User: The target is ATG10, a ubiquitin-like-conjugating enzyme from Auxenochlorella protothecoides.

Target sequence: MLDPVEFKLGAQELARAWAEVCPGGPLWEWVPQMTAFASSKGGGYLQLARVPVRGEGGSVAFFTYHILYSPSYRVPVLHFTAHDSAGATIHGLDILPHLPGPADGDASPLDSVLSQEDHPFLDEPFFQVHPCASQDTLALMLRGARGIPQGTSQLLRYMIAWLSVAAQPVGLAVPLSLHLQTQPGP

Starting nanobody, numbered sequentially: QVQLVESGGGVVQTGDSLMLSCTVSGHTISRNAMGWFRQTPRKQREFVAAISSSGRRKIYGNSVKGRFTVSRDNAKNMVYLRMNSLKPEDTAVYFCAVDLTFSFRVDREGKYDYWGQGTQVTVSS

Predicted complex (target, then binder):
């Protein structure tokens, strides 16, 4: 779990590490928020804008991902919105061709993983990966790390592990080389 | 104040075609999935068809697949069900419904928030 200050520091480290492994690709950008309660919500969010995602039948949508802080769960939360090639927002069932399919083709597991809710800062509908859907897997990846991460390298490790789990249901590619950024130097 | 009104029902012969309309008032449906269900007196409501907000995804119940076509006109706030090759077993009250919650399980009646009163379709042998 993270406090809002640790979230901001971890998010900034994730953006830096991502830029080192994806120098030519879309980059995470910190978007500060200056509202009265923004500090308790982590002070802003990360944005990865207009990522092209090819769907079934070769159609292309442009996904924008946000990483926000959840004060109630004390963890990062992955949000996204998508637009088709004509610029129309994609809602509900129309997102399915651009997401990874379930193993048996049954879409019912997505009801427990995804919802569509207003963005906490933008007052626009975004898809949200539910925070509880990833917590058990994250705990296993961190080998029982239960406390607040210590130091910047541990914050970065937490953020990378979290993103690797949260990105799976929505098919956001997380470079494997990103994990090399958390290893001790020679 | 969200109201759905079905129309176009009636009595037809086996093999005929019929088109149902659903007019929605009190809410703009351009962001919402819409569904068609049917019910006979002795059975639970059966899923017939659903259509995504854009109209690009259409889902059909097994008993009507290949014979029925769902469509929508978001500018008119309407949804349609074209029924071809009608059979006596298609005789039912047909209902339209709107999903306000962006559910991925549109084949389940419990996922719909508002329902029309229904229109009777009777197919004579």
């Amino acid at each position: 779990m993270l406090d809002p200050v640790e979230f901001k520091l971890g998010a900034q480290e994730l953006a830096r590490a991502w830029a080192e492994v994806c120098p030519g690709g879309p980059l995470w950008e910190w978007v500060p928020q200056m509202t009265a309660f923004a500090s308790s919500k982590g002070g802003g969010y990360l944005q990865l804008a207009r990522v092209p995602v090819r769907g079934e039948g070769g159609s292309v949508a442009f996904f924008t991902y946000h990483i926000l802080y959840s004060p109630s769960y004390r963890v990062p939360v992955l949000h996204f919105t998508a637009h088709d090639s004509a610029g129309a927002t994609i809602h509900g069932l129309d997102i399915l061709p651009h997401l990874p399919g379930p193993a048996d083709g049954d879409a019912s597991p997505l009801d427990s993983v995804l919802s569509q809710e207003d963005h906490p800062f933008l007052d626009e509908p975004f898809f949200q990966v539910h925070p509880c859907a990833s917590q058990d897997t994250l705990a296993l990846m961190l080998r029982g790390a239960r406390g607040i991460p210590q130091g910047t390298s541990q914050l970065l490790r937490y953020m990378i592990a979290w993103l690797s789990v949260a990105a799976q249901p929505v098919g956001l590619a997380v470079p494997l080389s990103l994990h090399l950024q958390t290893q001790p130097g020679p | 104040q969200v109201q759905l009104v079905e129309s176009g029902g009636g009595v037809v012969q086996t093999g005929d075609s019929l088109m149902l309309s659903c007019t929605v008032s009190g809410h703009t449906i351009s962001r919402n999935a819409m569904g068609w269900f049917r019910q006979t007196p002795r059975k639970q409501r059966e899923f017939v068809a659903a259509i995504s907000s854009s109209g690009r995804r259409k889902i059909y119940g097994n008993s009507v697949k290949g014979r029925f076509t769902v469509s929508r006109d978001n500018a008119k706030n309407m949804v349609y069900l074209r029924m071809n090759s009608l059979k006596p077993e298609d005789t039912a009250v047909y209902f339209c419904a709107v999903d306000l919650t962006f559910s991925f399980r549109v084949d389940r009646e419990g996922k719909y928030d508002y329902w029309g009163q229904g229109t009777q379709v009777t197919v004579s042998s």

Expert: Every structure and outcome here is a computed prediction, with no binding measurements behind it.

User: Would adopting A33N/S53A/R56S improve the nanobody?

Expert: No, a setback is predicted. In the binder's CDR2, Ser53 hydrogen-bonds to target Asp94 and Arg56 forms a salt bridge with target Asp84, while Ala33 in CDR1 has no steady partner. Neither replacement in CDR2 can make the same bond, but the variant has no reliable pose to confirm a cause.

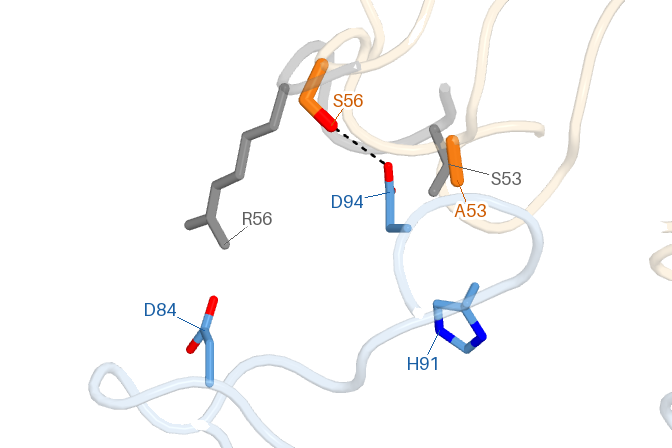
S53A and R56S near target Asp84, His91 and Asp94, with old side chains gray, new ones orange and target residues blue. Only one of the repeated predictions is pictured each time, with dashes for its possible hydrogen bonds; only those that persist from model to model count as bonds in the text.

User: Does S53R/R57Y improve binding?

Expert: No, predicted binding is far worse. The binder's Arg57 rests on target Leu93 and Leu96, and its small Ser53 bonds to Asp94. The new side chains may crowd that patch, though the model cannot place this variant confidently.

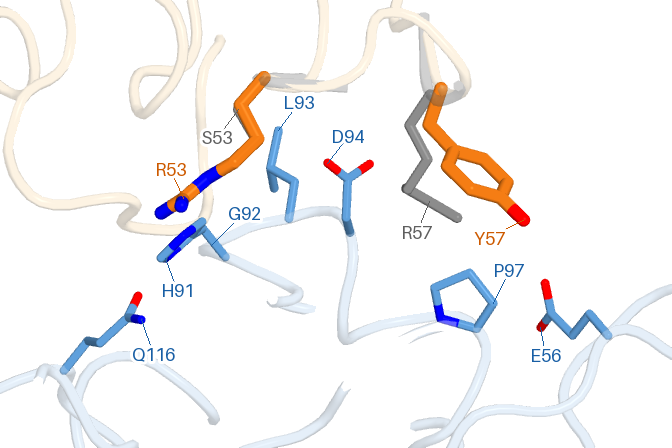
R57Y and S53R, overlaid on the earlier design's pose, near target Leu93, Asp94 and Pro97.

User: Would F102Q/V106K hurt the binder's grip?

Expert: Yes, it is expected to weaken greatly. In CDR3, the binder's Phe102 lies against target His91 and Gln116, and its Val106 against Leu93. No dependable pose emerges, plausibly because polar groups replace nonpolar packing.

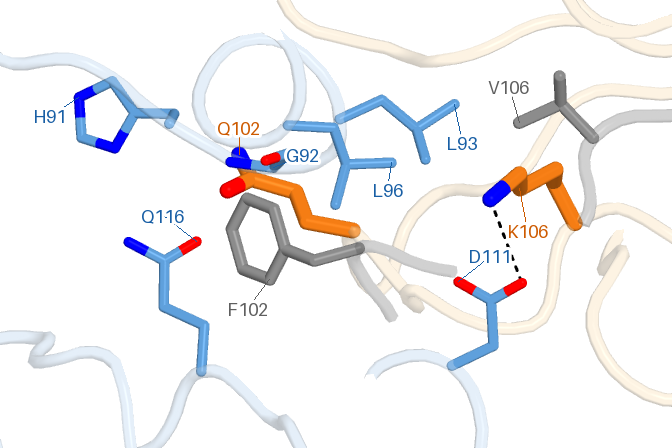
F102Q and V106K near target His91, Leu93 and Gln116.

User: Would R56Y/F102M be a step up?

Expert: No, the model predicts a large setback, with no trustworthy pose. The binder gives up the charge that pairs with target Asp84 and the ring that meets His91 and Gln116. Either loss could matter.

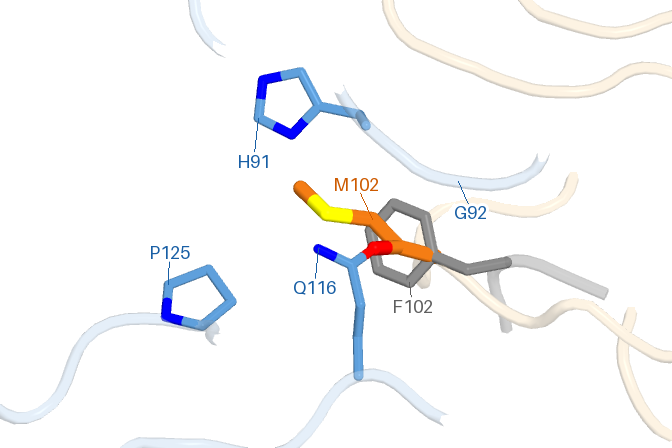
F102M near target His91, Gly92 and Gln116.

User: Does S53A/R105S strengthen binding?

Expert: Yes, the predicted gain is large, and this design becomes the incumbent. The binder's Arg105, in CDR3, only leans on target Ser108 and Asp111. Ser105 stays against Ser108 and hydrogen-bonds to Asp111 through both backbone and side chain. Binder Ala53 loses the bond to target Asp94, so the short hydroxyl at 105 is the likelier benefit, though the swaps come together.

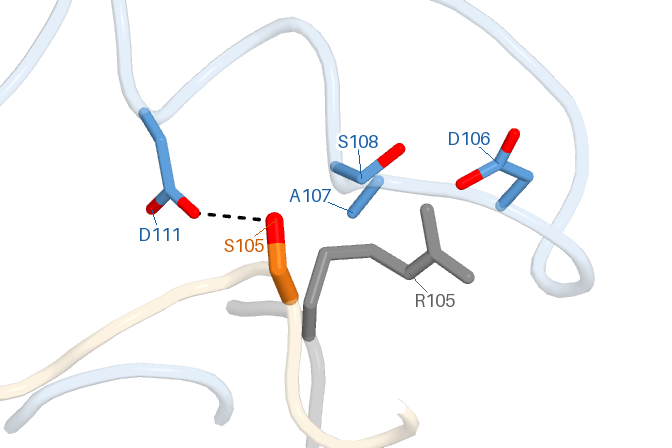
R105S near target Ser108 and Asp111.

User: Would R56G/S105Y loosen the hold?

Expert: Yes, sharply, according to the model, which finds no convincing pose. Binder Gly56 cannot form the salt bridge to target Asp84, and Tyr105 probably holds its hydroxyl too far out to copy serine's bond to Asp111.

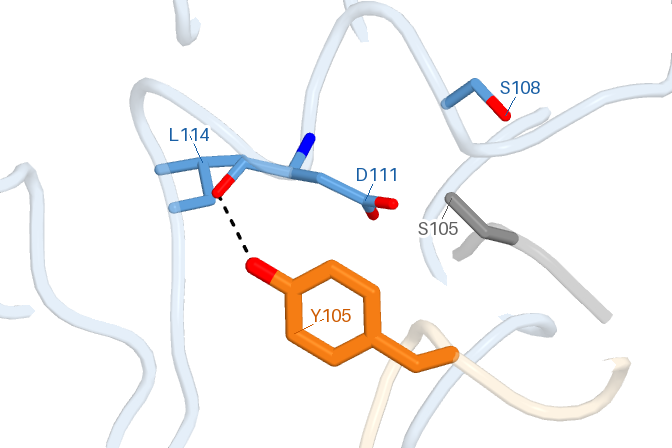
S105Y near target Ser108, Asp111 and Leu114.

User: Would switching to R56A/R57I give a better design?

Expert: Yes, an improvement is predicted, and both swaps join the incumbent. Binder Ala56 gives up the Asp84 salt bridge and just grazes target Asp94, so that bridge appears dispensable. Binder Ile57 sits on target Leu93 and Pro97, where arginine sat on Leu93 and Leu96. A branched hydrocarbon plausibly suits this greasy helical surface.

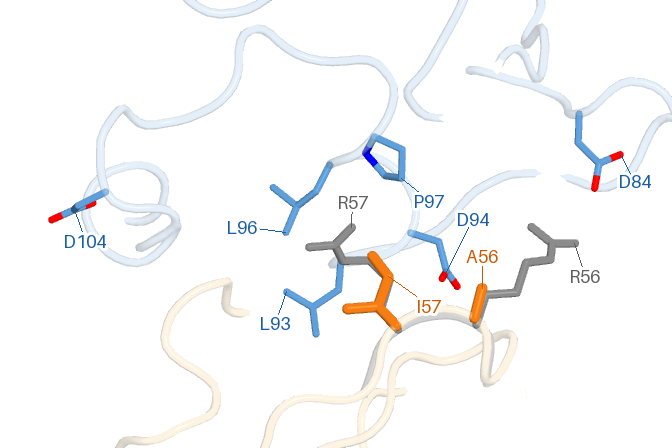
R57I and R56A near target Asp84, Leu93, Leu96 and Pro97.

User: Does R31H/F104V improve binding?

Expert: No, computed binding is much worse, and the pose is uncertain. The binder's Arg31, in CDR1, touches target His91. Its Phe104, in CDR3, nestles among target Leu93, Ile95, Leu96, Ala107, Leu110 and Leu114, with a backbone bond to Asp111. Valine is probably too small for that hydrophobic pocket, although His31 may contribute.

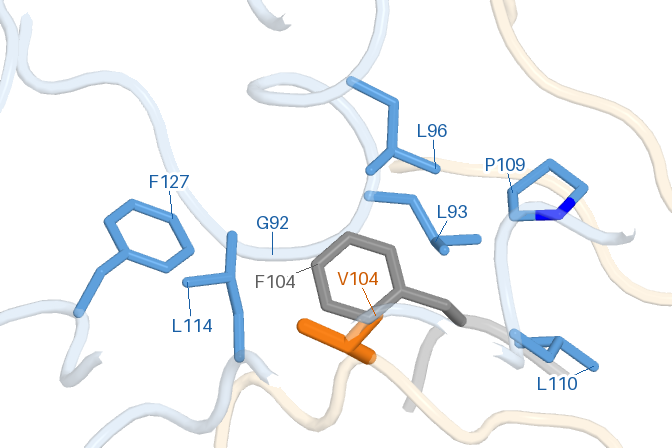
F104V near target Leu93, Leu96, Leu110 and Leu114.

User: Would A56R/V106L weaken the grip?

Expert: Yes, a steep drop is predicted. The binder's restored Arg56 merely brushes target Asp94, as alanine does, without recovering its salt bridge. Binder Leu106 scarcely reaches target Leu93, where valine packs, suggesting that shape matters as well as greasiness.

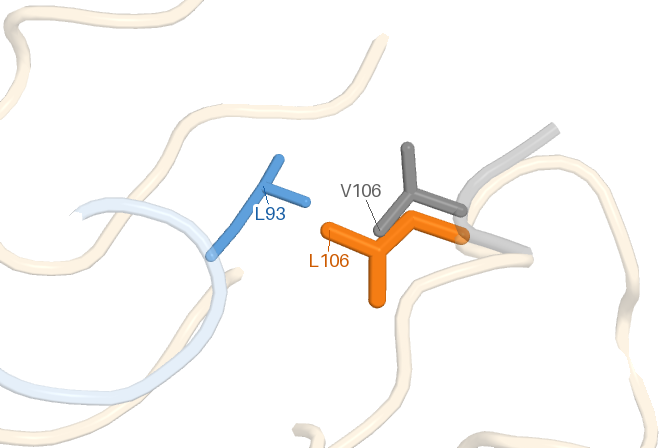
V106L beside target Leu93.

User: Would R31T/D99Q/D107R improve on the incumbent?

Expert: Yes, it is a predicted improvement, and all three carry forward. Binder Thr31 meets target His91 as arginine does, while CDR3 positions 99 and 107 have no steady contact before or after. Elsewhere, the binder's Phe102 gains target Leu93 as its Phe104 loses it, and its Ser103 gains a hydrogen bond to target Asp111 as its Lys111 loses a salt bridge there. Removing acidic residues may help against an aspartate-bearing surface, or the loop may resettle, but no single swap can be credited.

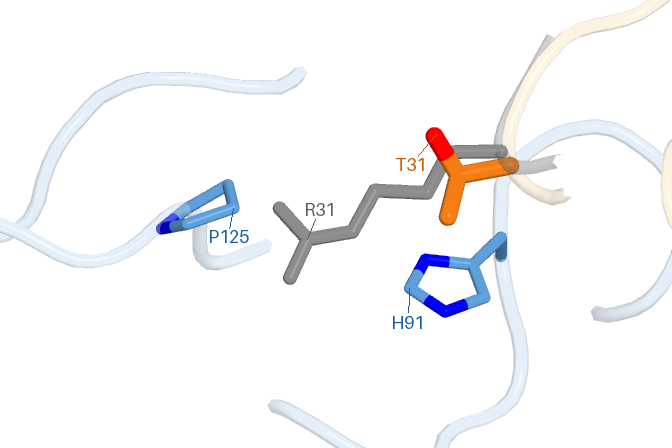
R31T near target His91 and Pro125.

User: Does I57M/V106F help binding?

Expert: No, predicted binding falls heavily. Binder Met57 keeps isoleucine's contacts with target Leu96 and Pro97 but loses Leu93. The binder's Phe106 still meets Leu93, and its Ala33 now does too. The contacts alone hardly explain so large a fall.

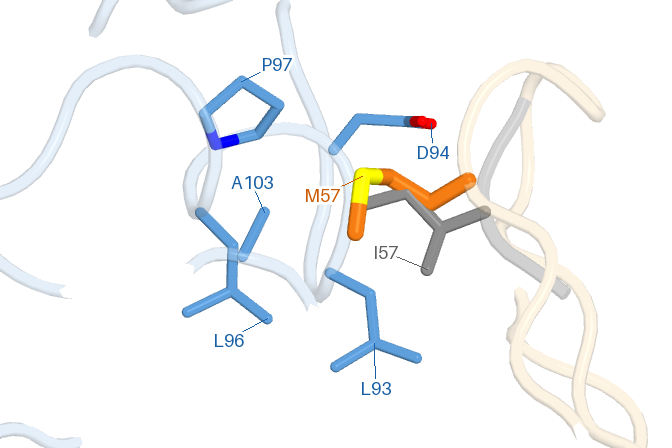
I57M near target Leu93, Leu96 and Pro97.

User: Would S54G/S103G hurt the grip?

Expert: Yes, it is expected to suffer greatly. Binder Gly54, in CDR2, keeps the backbone bond to target Asp94 but loses the side-chain one, and Gly103 loses the bond to target Asp111. The binder's Phe104 regains target Leu93, yet the missing hydroxyls and more flexible loops may outweigh that.

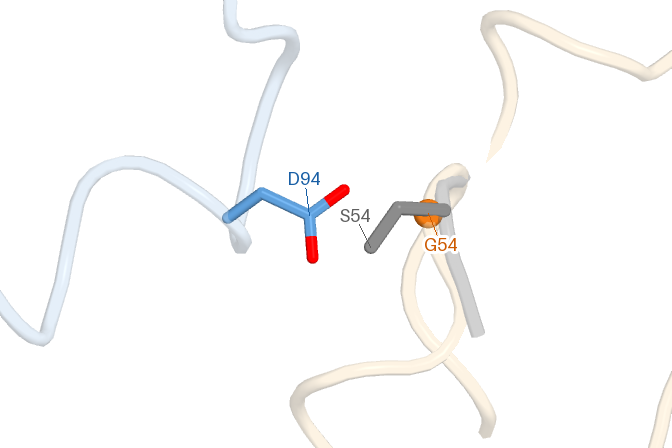
S54G beside target Asp94.

User: Would moving to S54H/F102L be an advance?

Expert: No, it is a lateral change in the model, so the incumbent stays. Binder Leu102 covers target Gly92, Leu93, Gln116 and Phe127 just as phenylalanine does. Binder His54 trades serine's side-chain bond to Asp94 for packing on target His91, keeping the backbone bond. The binder's Ala56 gains a backbone bond to Asp94 while its Ser105 loses one to Asp111, so gains and losses may cancel.

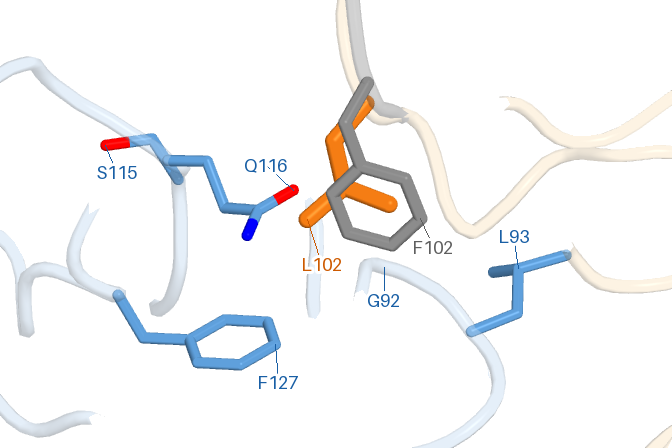
F102L near target Gly92, Leu93, Gln116 and Phe127.

User: Does F102S/S105Q improve binding?

Expert: No, predicted binding is worse. Binder Ser102 hydrogen-bonds to target Gln116 but abandons Gly92, Leu93 and Phe127. Binder Gln105 rests on target Ser108 and Asp111 without either of serine's hydrogen bonds. The new polar contact seems too little compensation.

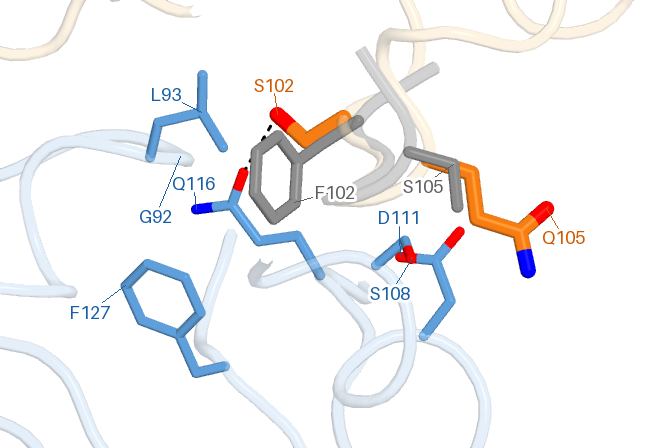
F102S and S105Q near target Leu93, Asp111, Gln116 and Phe127.

User: Would S52T/A56R/S105G weaken the hold?

Expert: Yes, the predicted loss is large. Binder Thr52, in CDR2, retains serine's contact with target Leu93 and its bond to Asp94, while Arg56 only skims target Ser59 and Asp94. Binder Gly105 loses both bonds to target Asp111, and the binder's Ile57 slips off Leu96. Those lost bonds are a plausible cause, though not an isolated one.

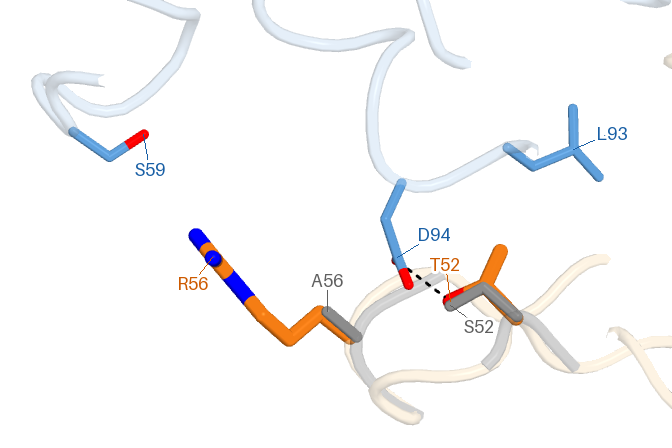
S52T and A56R near target Ser59, Leu93 and Asp94.

User: Would taking I57R/F104W improve the design?

Expert: No, the prediction is about level, and neither swap is kept. Binder Trp104 fills the same pocket, also reaching target Leu93 and Phe127 and bonding to the backbone of Leu114. Binder Arg57 exchanges target Pro97 for Ala103, bonding to its backbone, while the binder's Ser105 loses its backbone bond to Asp111. More contacts bring no net gain here.

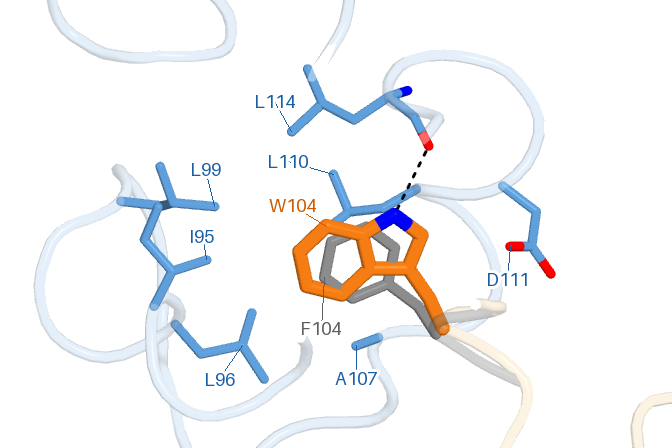
F104W near target Ile95, Leu96, Leu110 and Leu114.

User: Which design comes out best, and what does this target want?

Expert: The best carries R31T/S53A/R56A/R57I/D99Q/R105S/D107R. It is predicted to be far better than the start, with a confidently modelled interface.

Final sequence: QVQLVESGGGVVQTGDSLMLSCTVSGHTISTNAMGWFRQTPRKQREFVAAISASGAIKIYGNSVKGRFTVSRDNAKNMVYLRMNSLKPEDTAVYFCAVQLTFSFSVRREGKYDYWGQGTQVTVSS

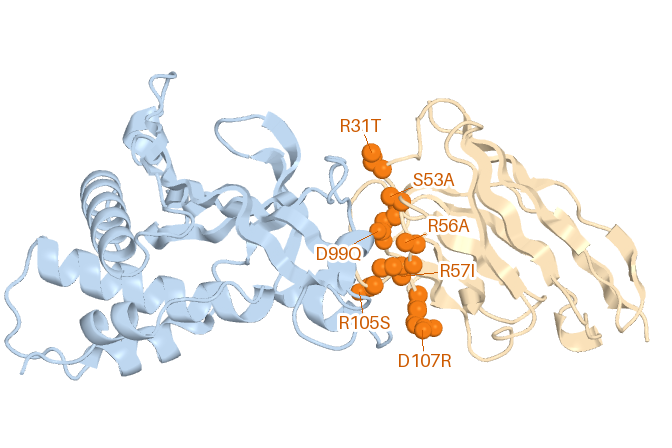
The whole final complex, with the target pale blue, the binder pale orange and side chains that differ from the start as orange spheres.

The predictions favor hydrophobic packing flanked by hydrogen bonds to aspartates, though no swap is tested alone. Binder position 104 needs a large aromatic, phenylalanine or perhaps tryptophan, for the pocket lined by target Ile95, Leu96, Leu110 and Leu114. Phenylalanine or leucine at binder 102 covers target Leu93, Gln116 and Phe127. The binder's Ile57 and Val106 complete the packing around target Leu93, and its Thr31 meets His91.

Small hydroxyl side chains suit the polar contacts: binder Ser52 and Ser54 for target Asp94, and binder Ser103 and Ser105 for target Asp111. Alanine suffices at binder 53 and 56.

The predictions argue against designs with glycine in place of those serines, polar residues or methionine at binder 102, valine at 104, anything larger than serine at 105 or valine at 106, or arginine restored at 56.